Substitutions in a nanobody against lipoate--protein ligase

The target was lipoate--protein ligase from a Desulfurococcaceae archaeon: MAHGYSRGENLKTYSVTLRFTKTVKLDVVFTESCAIEDVQISGDFFVYPEEALEVLENMLKGCSTTKCVEEAFSSIRKATILGFDLDSLRNKVVEALSTCSSHLPG

The starting nanobody, numbered sequentially along its chain, was: EVQLLESGGGLVQPGGSLRLSCAASGRTSSIQSVGWFRQAPGKGREFVATIVLLFGVTYYGDSVKGRFTISRDNSKNTAYLQMNSLRAEDTAVYYCAANTRGHRGIEDPESYDYWGQGTQVTVSS

Structure prediction before any mutation:
């Protein structure tokens, strides 16, 4: 949902749920200032070592810039991933960040 | 709890080299990245280098690229900063920092939730 959470004052949160592949889903929640507050990647896929997904999710938390998102994804590029393409997932996160940022005041 | 201890600072002539060490103790398994920042008198903390521990991916500040190398020894919970071709402008207190949770970017000090006390590096010309 591109406009999941809105208050009458300012945009407080912005949630995105994406069907990335047939069985992979991306959920992102943004703060009022469009920093990533939470991210969850779920579905039917393989990631090794399994810590790589935790590192990715933790490093994405707090990101408010494309550079920050790219750093998070680059830090796990050597992980073995079957079931989704890491570069395509990064692009979806960047798109969500850009959409959130277009709602900021000024 | 994570504790960080820097060592290896000192006085060196321009063009010289130093190696800093950052030894981590406590709940070291929670550390995702270890970085170095530096602070010259009257200035804010400047990003120097970070290593993300899972695969050893490294990042460097523009002012130190090609001269400094960050590395780690997982068996000793220690990160190293090799500083070559030192300049007067590198004079600063160098701080080791660790990130155990989310971050706001590799270069942002607020990405790091544990800090050492610092070690002085002085490059005199």
């Amino acid at each position: 949902m591109a406009h999941g959470y809105s208050r009458g004052e300012n945009l407080k949160t912005y949630s995105v749920t994406l069907r990335f592949t047939k069985t992979v889903k991306l959920d992102v929640v943004f703060t009022e200032s469009c920093a990533i507050e939470d991210v969850q990647i779920s579905g039917d896929f393989f990631v090794y070592p399994e810590e790589a997904l935790e590192v990715l999710e933790n490093m994405l938390k707090g990101c408010s810039t494309t550079k920050c998102v790219e750093e998070a994804f680059s830090s796990i590029r050597k992980a073995t991933i079957l079931g989704f393409d890491l570069d395509s997932l990064r692009n979806k996160v960047v798109e969500a960040l850009s959409t959130c940022s277009s709602h900021l005041p000024g | 709890e994570v504790q960080l201890l820097e060592s290896g600072g000192g006085l060196v002539q321009p063009g010289g080299s130093l190696r800093l060490s950052c030894a981590a103790s406590g709940r070291t398994s929670s550390i995702q990245s270890v970085g170095w920042f530096r602070q010259a008198p009257g200035k804010g903390r400047e990003f120097v280098a970070t290593i993300v521990l899972l695969f050893g991916v490294t990042y460097y500040g523009d002012s130190v690229k090609g001269r400094f190398t960050i590395s780690r020894d997982n068996s000793k919970n220690t990160a190293y900063l090799q500083m070559n071709s030192l300049r007067a402008e590198d004079t600063a207190v160098y701080y080791c920092a660790a990130n155990t949770r989310g971050h706001r970017g590799i270069e942002d000090p607020e990405s790091y939730d544990y800090w050492g006390q610092g070690t002085q590096v002085t490059v005199s010309s």

All structures and binding outcomes here were computed, and none was checked by experiment.

1. The binder was modified through leucine 54 to tyrosine, phenylalanine 55 to leucine and glycine 102 to valine, and its predicted affinity fell sharply. In the binder's CDR2 loop, Leu54 had rested against target Glu51, Ala52 and Val55, and Phe55 against target Pro49, Ile76, Lys78 and Ala79. The candidate could not be placed reliably. Disturbed packing was a plausible cause, but no single substitution could be blamed.

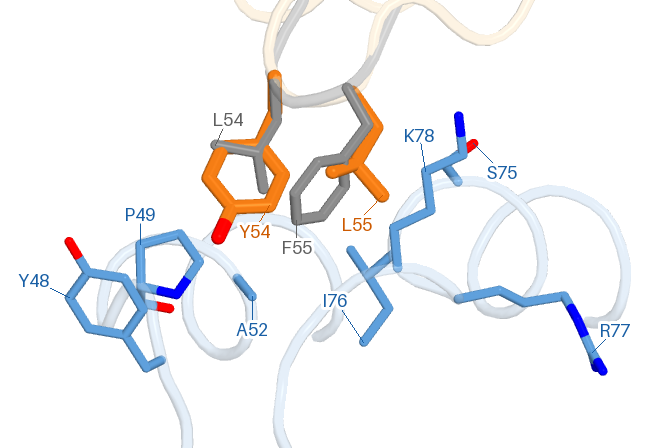
Phenylalanine 55 to leucine and leucine 54 to tyrosine (old side chains gray, new orange), overlaid on the earlier pose near target Pro49, Ala52 and Ile76 (blue). These views use one predicted model apiece and draw its polar contacts as dashes; the text follows the consensus of the predictions, so the two can differ.

2. When glycine 102 to histidine went ahead alone, the incumbent, still the starting design, remained the better predicted binder. Gly102, in CDR3, had grazed target Asn58 and Lys61. The candidate adopted a different pose, with its histidine brushing target Glu50, which suggested that the original arrangement accommodated a larger residue poorly.

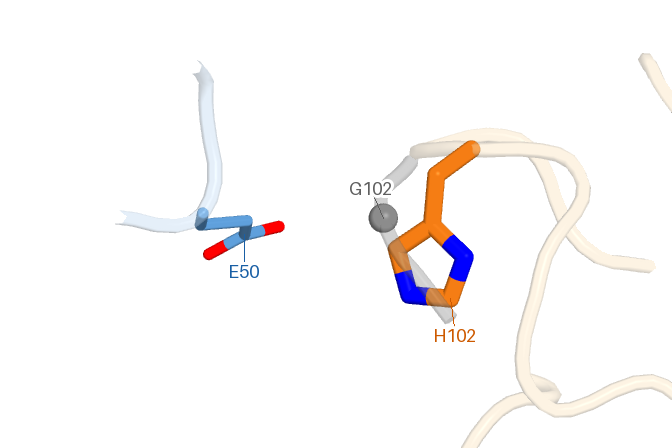
Glycine 102 to histidine near target Glu50, with the old binder overlaid on the new pose.

3. With valine 52 to serine, histidine 103 to tryptophan and arginine 104 to tryptophan introduced, modelled affinity fell steeply. Binder Val52 had packed against target Met59 and Ser75, while His103 had hydrogen-bonded to the target backbone at Met59, Lys61 and Cys63. No dependable pose emerged, perhaps because nonpolar contact was lost or two bulky rings crowded CDR3.

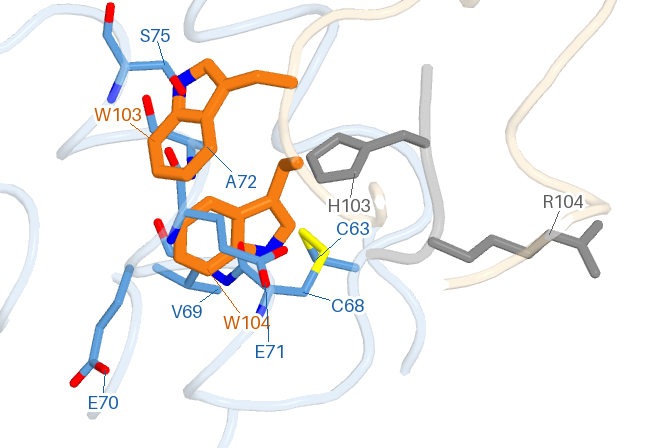
Histidine 103 and arginine 104 to tryptophan, overlaid on the earlier pose near target Cys63, Cys68 and Glu71.

4. The binder was altered through arginine 101 to glycine, and its predicted affinity rose. This CDR3 arginine had only skimmed target Asn58, and the glycine made no lasting contact. Elsewhere, binder Tyr59 gained a hydrogen bond to the backbone of target Ser75. Removing a long, little-used side chain may have let the binder settle better. This candidate became the incumbent.

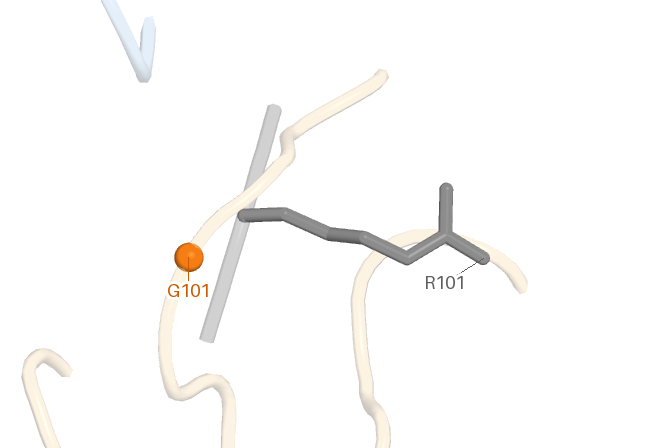
Arginine 101 to glycine, with no target residue near enough to draw.

5. Once phenylalanine 55 to isoleucine was made, the incumbent was predicted to bind better than the candidate. Isoleucine still reached target Ile76 and Lys78 but lost Pro49 and Ala79, and binder Tyr59 stopped packing against target Glu71. New contacts with target Asn58 did not compensate. The smaller, branched side chain apparently could not span the patch that the ring had covered.

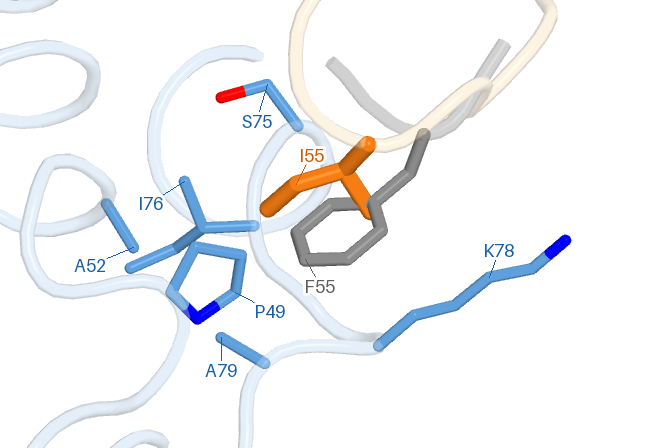
Phenylalanine 55 to isoleucine among target Pro49, Ile76, Lys78 and Ala79.

6. With tyrosine 59 to lysine introduced, computed affinity dropped sharply. This CDR2 tyrosine had leaned on target Glu71 and hydrogen-bonded to the backbone of Glu71 and Ser75. Lysine might have been expected to pair with the glutamate, but the candidate had no trustworthy pose. An opposite charge nearby was evidently not enough.

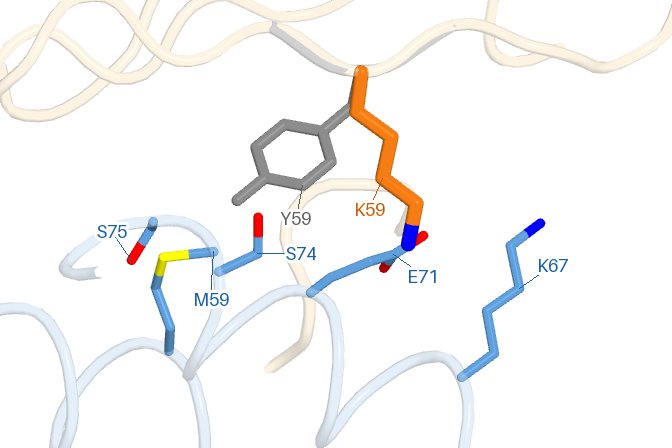
Tyrosine 59 to lysine, overlaid on the earlier pose near target Lys67, Glu71 and Ser75.

7. It was through glycine 105 to arginine that the binder was modified, and its predicted affinity fell steeply. Gly105, in CDR3, had lightly touched target Lys61 and Cys68. The candidate could not be positioned with confidence. Arginine may have lacked room, or the loop may have needed a backbone shape that glycine adopts more easily.

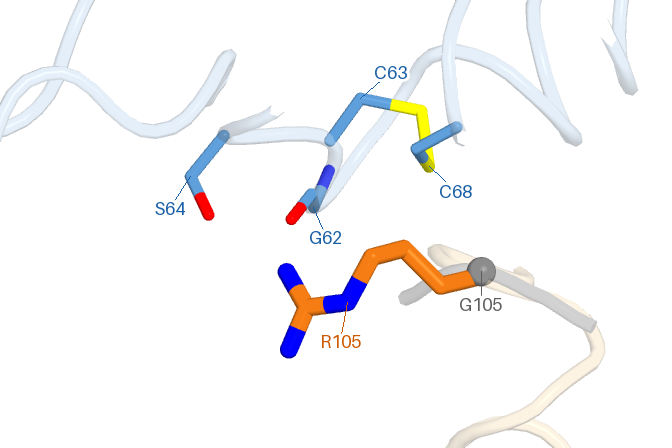
Glycine 105 to arginine, overlaid on the earlier pose near target Gly62, Cys63 and Cys68.

8. When tyrosine 59 to aspartate went ahead, the incumbent was roughly matched in predicted binding and was kept. Aspartate retained none of the tyrosine's contacts. Binder Gln32 gained packing against target Asn58, and binder Phe55 gained packing against target Ala52 and a backbone hydrogen bond to Lys78, while binder Val52 and Leu54 lost some packing. These shifts may have balanced out.

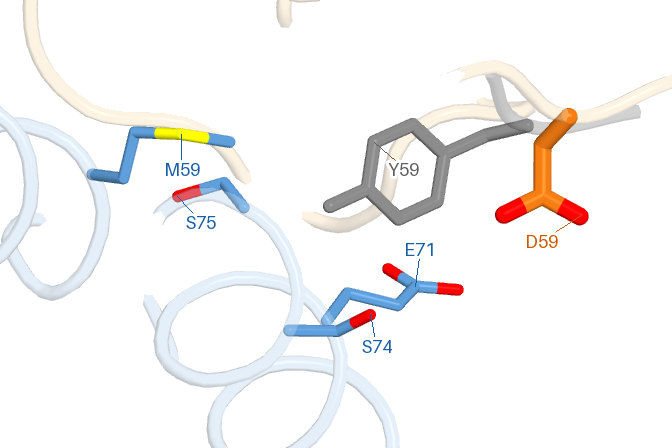
Tyrosine 59 to aspartate near target Glu71, Ser74 and Ser75.

9. With tyrosine 59 to leucine introduced, modelled affinity fell heavily. Leucine still lay against target Glu71 but could not make the tyrosine's hydrogen bonds, and binder Ile106 gained contact with target Met59. Because aspartate had given up the same bonds without penalty, the contacts did not explain this result.

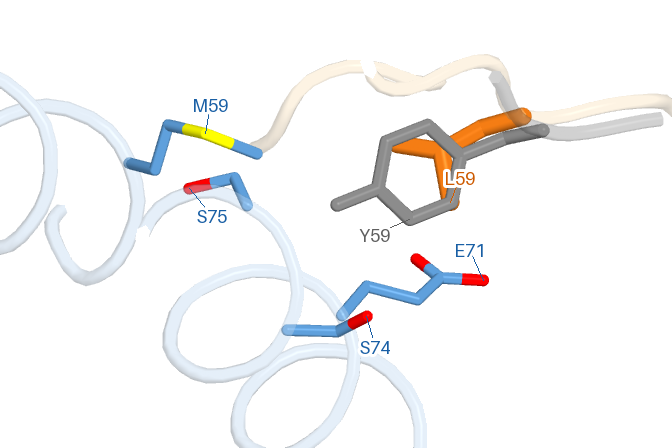
Tyrosine 59 to leucine near target Met59, Glu71 and Ser75.

10. The binder was changed through arginine 104 to phenylalanine, and its predicted affinity held about steady. The CDR3 arginine had only grazed target Lys61, Gly62 and Cys68. The ring did likewise and also brushed target Met59, apparently finding no surface against which to bury itself. The incumbent stayed.

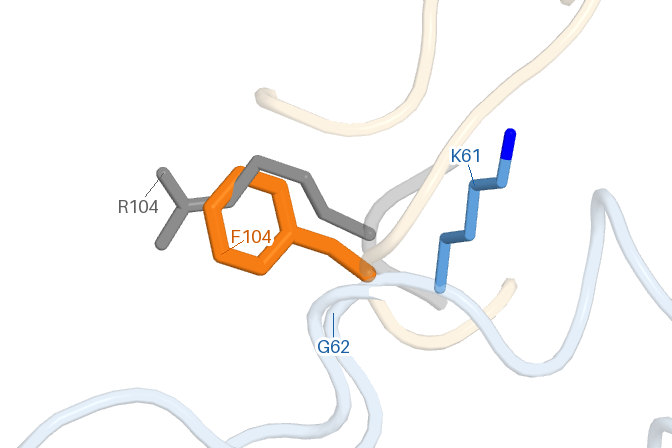
Arginine 104 to phenylalanine beside target Lys61 and Gly62.

11. Once arginine 104 to threonine was made, the incumbent was far outperformed in predicted binding. Threonine itself only skimmed target Gly62 and Cys68. However, its neighbor His103 gained a hydrogen bond to target Glu71, while binder Tyr59 lost its bond to target Ser75. The short, branched side chain may have helped indirectly by positioning the histidine. Thr104 was carried forward alongside Gly101.

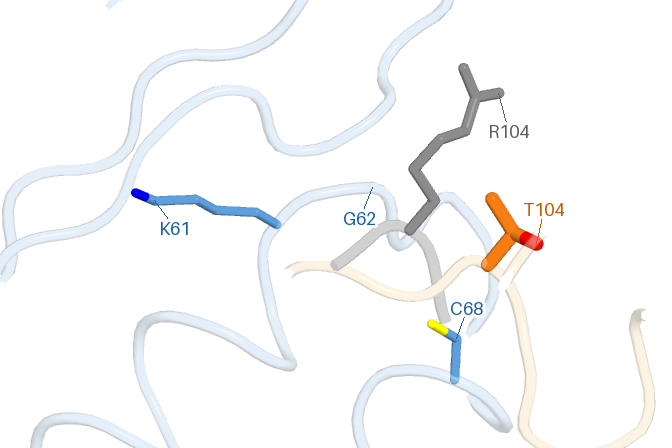
Arginine 104 to threonine beside target Lys61, Gly62 and Cys68.

12. With valine 57 to threonine introduced, computed affinity fell sharply. This CDR2 substitution exchanged a methyl group for a hydroxyl while keeping nearly the same shape. Both residues sat against target Ser75, so the contacts offered no explanation for the loss.

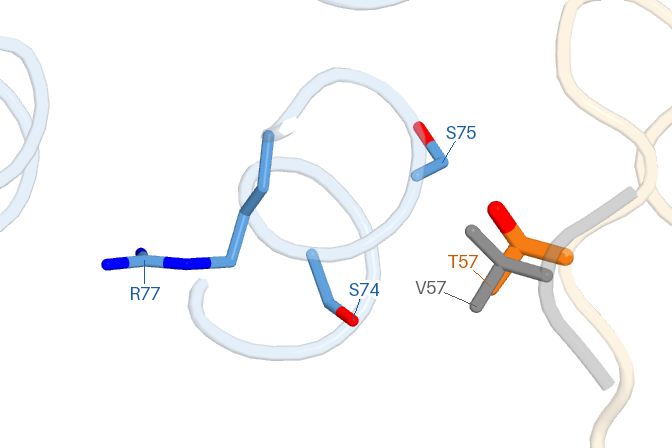
Valine 57 to threonine near target Ser74, Ser75 and Arg77.

13. The binder was modified through glutamine 32 to leucine, histidine 103 to tyrosine and threonine 104 to serine, and its predicted affinity dropped steeply. In the incumbent's CDR1, Gln32 had hydrogen-bonded to target Asn58, which a leucine side chain could not do. Binder Tyr103 kept the packing against target Met59 and paired with the backbone of Lys61 and Gly62, but lacked the histidine's bonds to Met59, Cys63 and Glu71. These polar losses probably mattered, though the substitutions were not tested separately.

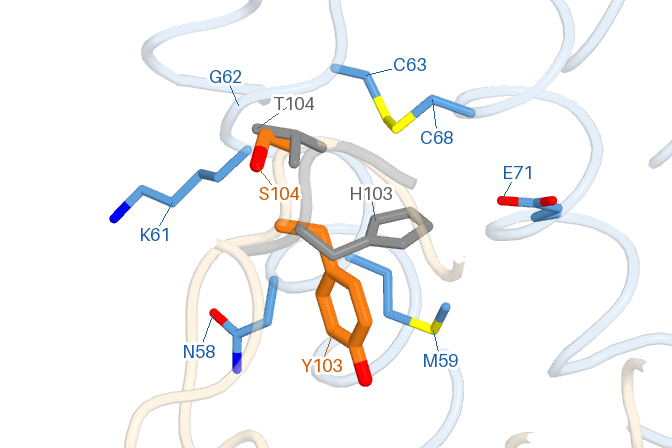
Histidine 103 to tyrosine and threonine 104 to serine near target Met59, Gly62 and Glu71.

14. When valine 57 to phenylalanine, tyrosine 59 to phenylalanine and glycine 102 to asparagine went ahead, the incumbent remained much the better predicted binder. Binder Phe57 reached beyond target Ser75 to Arg77 and Lys78, but Phe59 scarcely met target Glu71. Hydrogen bonds from binder Gln32 to target Asn58 and from binder His103 to target Met59 disappeared. The added packing seemed a poor trade for them.

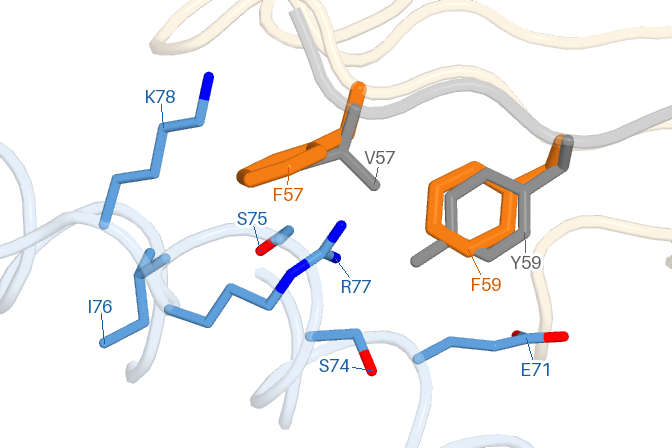
Valine 57 and tyrosine 59 to phenylalanine near target Glu71, Ser75, Arg77 and Lys78.

15. With valine 57 to threonine, tyrosine 59 to phenylalanine and glutamate 107 to aspartate introduced, predicted affinity rose. Binder Thr57 still met target Ser75, and Phe59 rested on target Glu71 without the former hydrogen bond. In CDR3, the shorter Asp107 preserved the salt bridge to target Lys67, while binder Gln32 gained packing against target Val55. Threonine 57 had been very unfavorable alone, so its effect apparently depended on its partners. All three substitutions passed into the new incumbent.

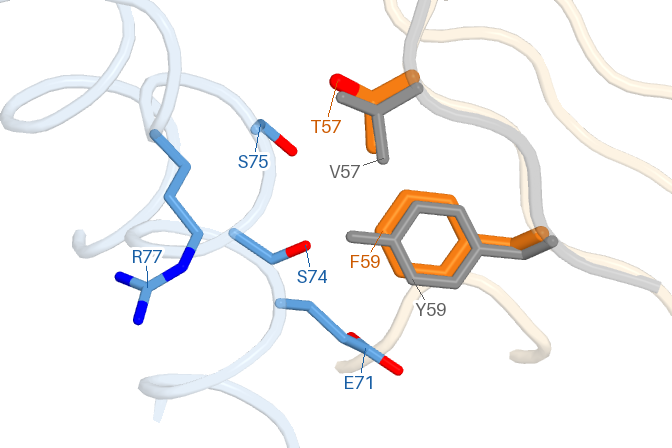
Tyrosine 59 to phenylalanine and valine 57 to threonine near target Glu71 and Ser75.

16. The binder was altered through threonine 57 to glutamine, histidine 103 to leucine and threonine 104 to leucine, and its modelled affinity fell heavily. No reliable pose was found. Binder His103 had linked target Met59, Lys61, Cys63, Cys68 and Glu71. Losing its polar ring was a likely contributor, although the accompanying substitutions left that unproven.

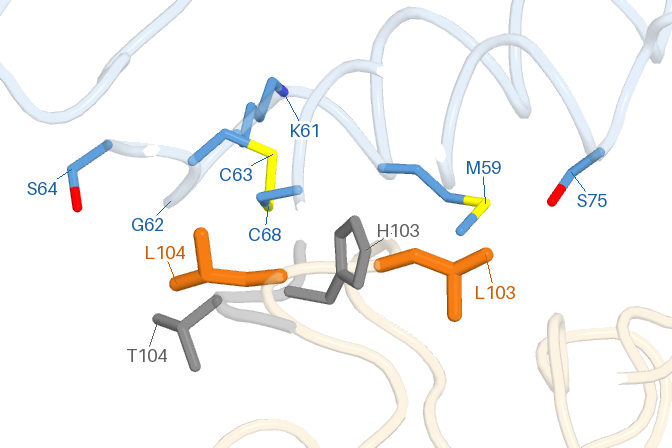
Histidine 103 and threonine 104 to leucine, overlaid on the earlier pose near target Met59, Lys61 and Cys68.

17. Once leucine 54 to glutamate was made, the incumbent was by far the stronger predicted binder. Leucine had covered target Glu51, Ala52 and Val55. Glutamate kept only the Val55 packing and brought its negative charge close to Glu51. Neighboring binder residues both gained and lost contacts, but charge repulsion and reduced nonpolar packing were the simplest explanation.

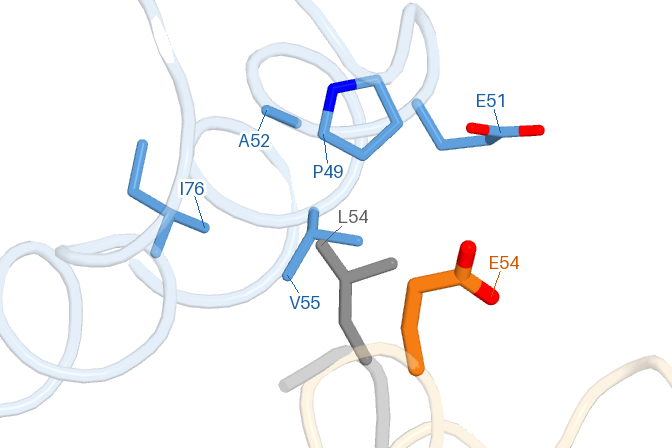
Leucine 54 to glutamate beside target Glu51, Ala52 and Val55.

18. With phenylalanine 55 to tyrosine, glycine 102 to leucine and threonine 104 to aspartate introduced, computed affinity dropped sharply. The candidate's placement was too uncertain to assign contacts. A hydroxyl may have suited the largely nonpolar patch around target Pro49 and Ile76 poorly, but added bulk or charge in CDR3 could equally have been responsible.

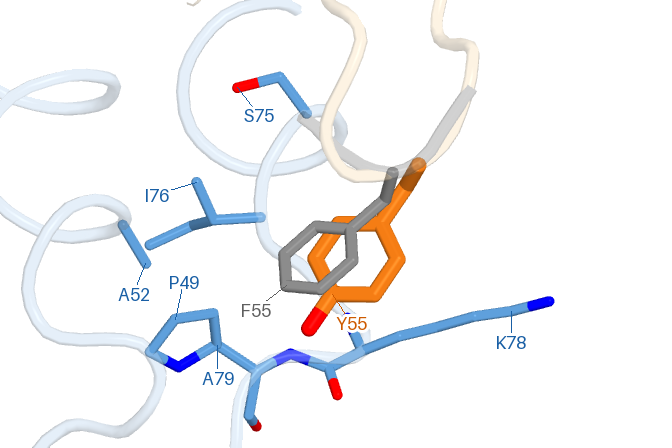
Phenylalanine 55 to tyrosine, overlaid on the earlier pose near target Pro49, Ile76 and Ala79.

19. It was through glycine 105 to proline that the binder was modified, and its predicted affinity fell steeply. Glycine had merely brushed target Cys68 and Glu71, whereas proline pressed against Gly62 and Cys68. However, binder His103 lost its hold on target Met59, and its backbone bond with target Lys61 passed to binder Thr104. The rigid proline probably reshaped the loop, consistent with a need for glycine here.

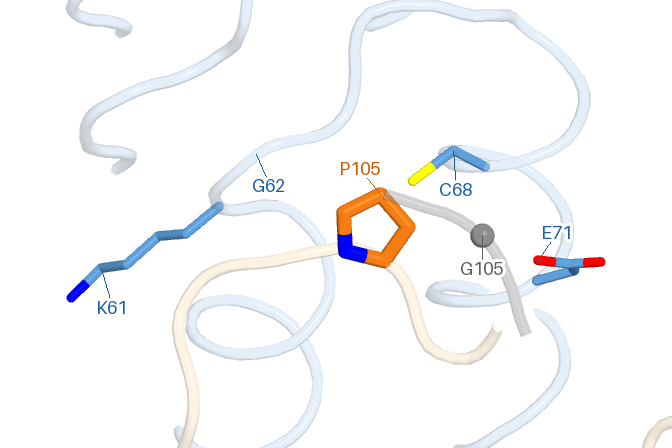
Glycine 105 to proline near target Lys61, Gly62, Cys68 and Glu71.

The best design overall was candidate 15, which had a confidently modelled interface and was predicted to bind far better than the starting nanobody. It carried valine 57 to threonine, tyrosine 59 to phenylalanine, arginine 101 to glycine, arginine 104 to threonine and glutamate 107 to aspartate.

Its sequence was: EVQLLESGGGLVQPGGSLRLSCAASGRTSSIQSVGWFRQAPGKGREFVATIVLLFGTTFYGDSVKGRFTISRDNSKNTAYLQMNSLRAEDTAVYYCAANTGGHTGIDDPESYDYWGQGTQVTVSS

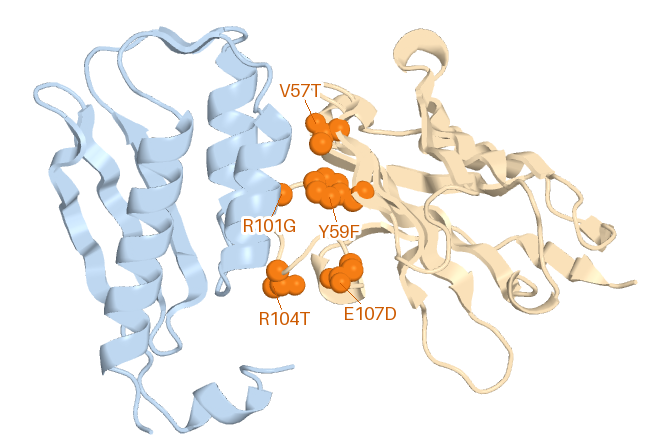
The final complex, with the target pale blue, the binder pale orange and the substituted side chains as orange spheres.

In CDR2, the predictions favored nonpolar packing: Val52 against target Met59 and Ser75, Leu54 against the target helix at Glu51, Ala52 and Val55, and the Phe55 ring across target Pro49, Ile76, Lys78 and Ala79. In CDR3, they favored His103 bonded to the target backbone and Glu71, Ile106 against that same glutamate, and an acidic residue at 107 facing target Lys67. Binder Gln32 added a hydrogen bond to target Asn58.

Around these contacts, the predictions preferred small binder residues: glycine at 101, 102 and 105, and threonine at 104. Thr57, Phe59 and Asp107 were supported only as a set. The predictions argued against a negative charge at binder position 54, a smaller side chain at 55, lysine or leucine at 59, bulk or rigidity at 105, and every tested combination that replaced His103.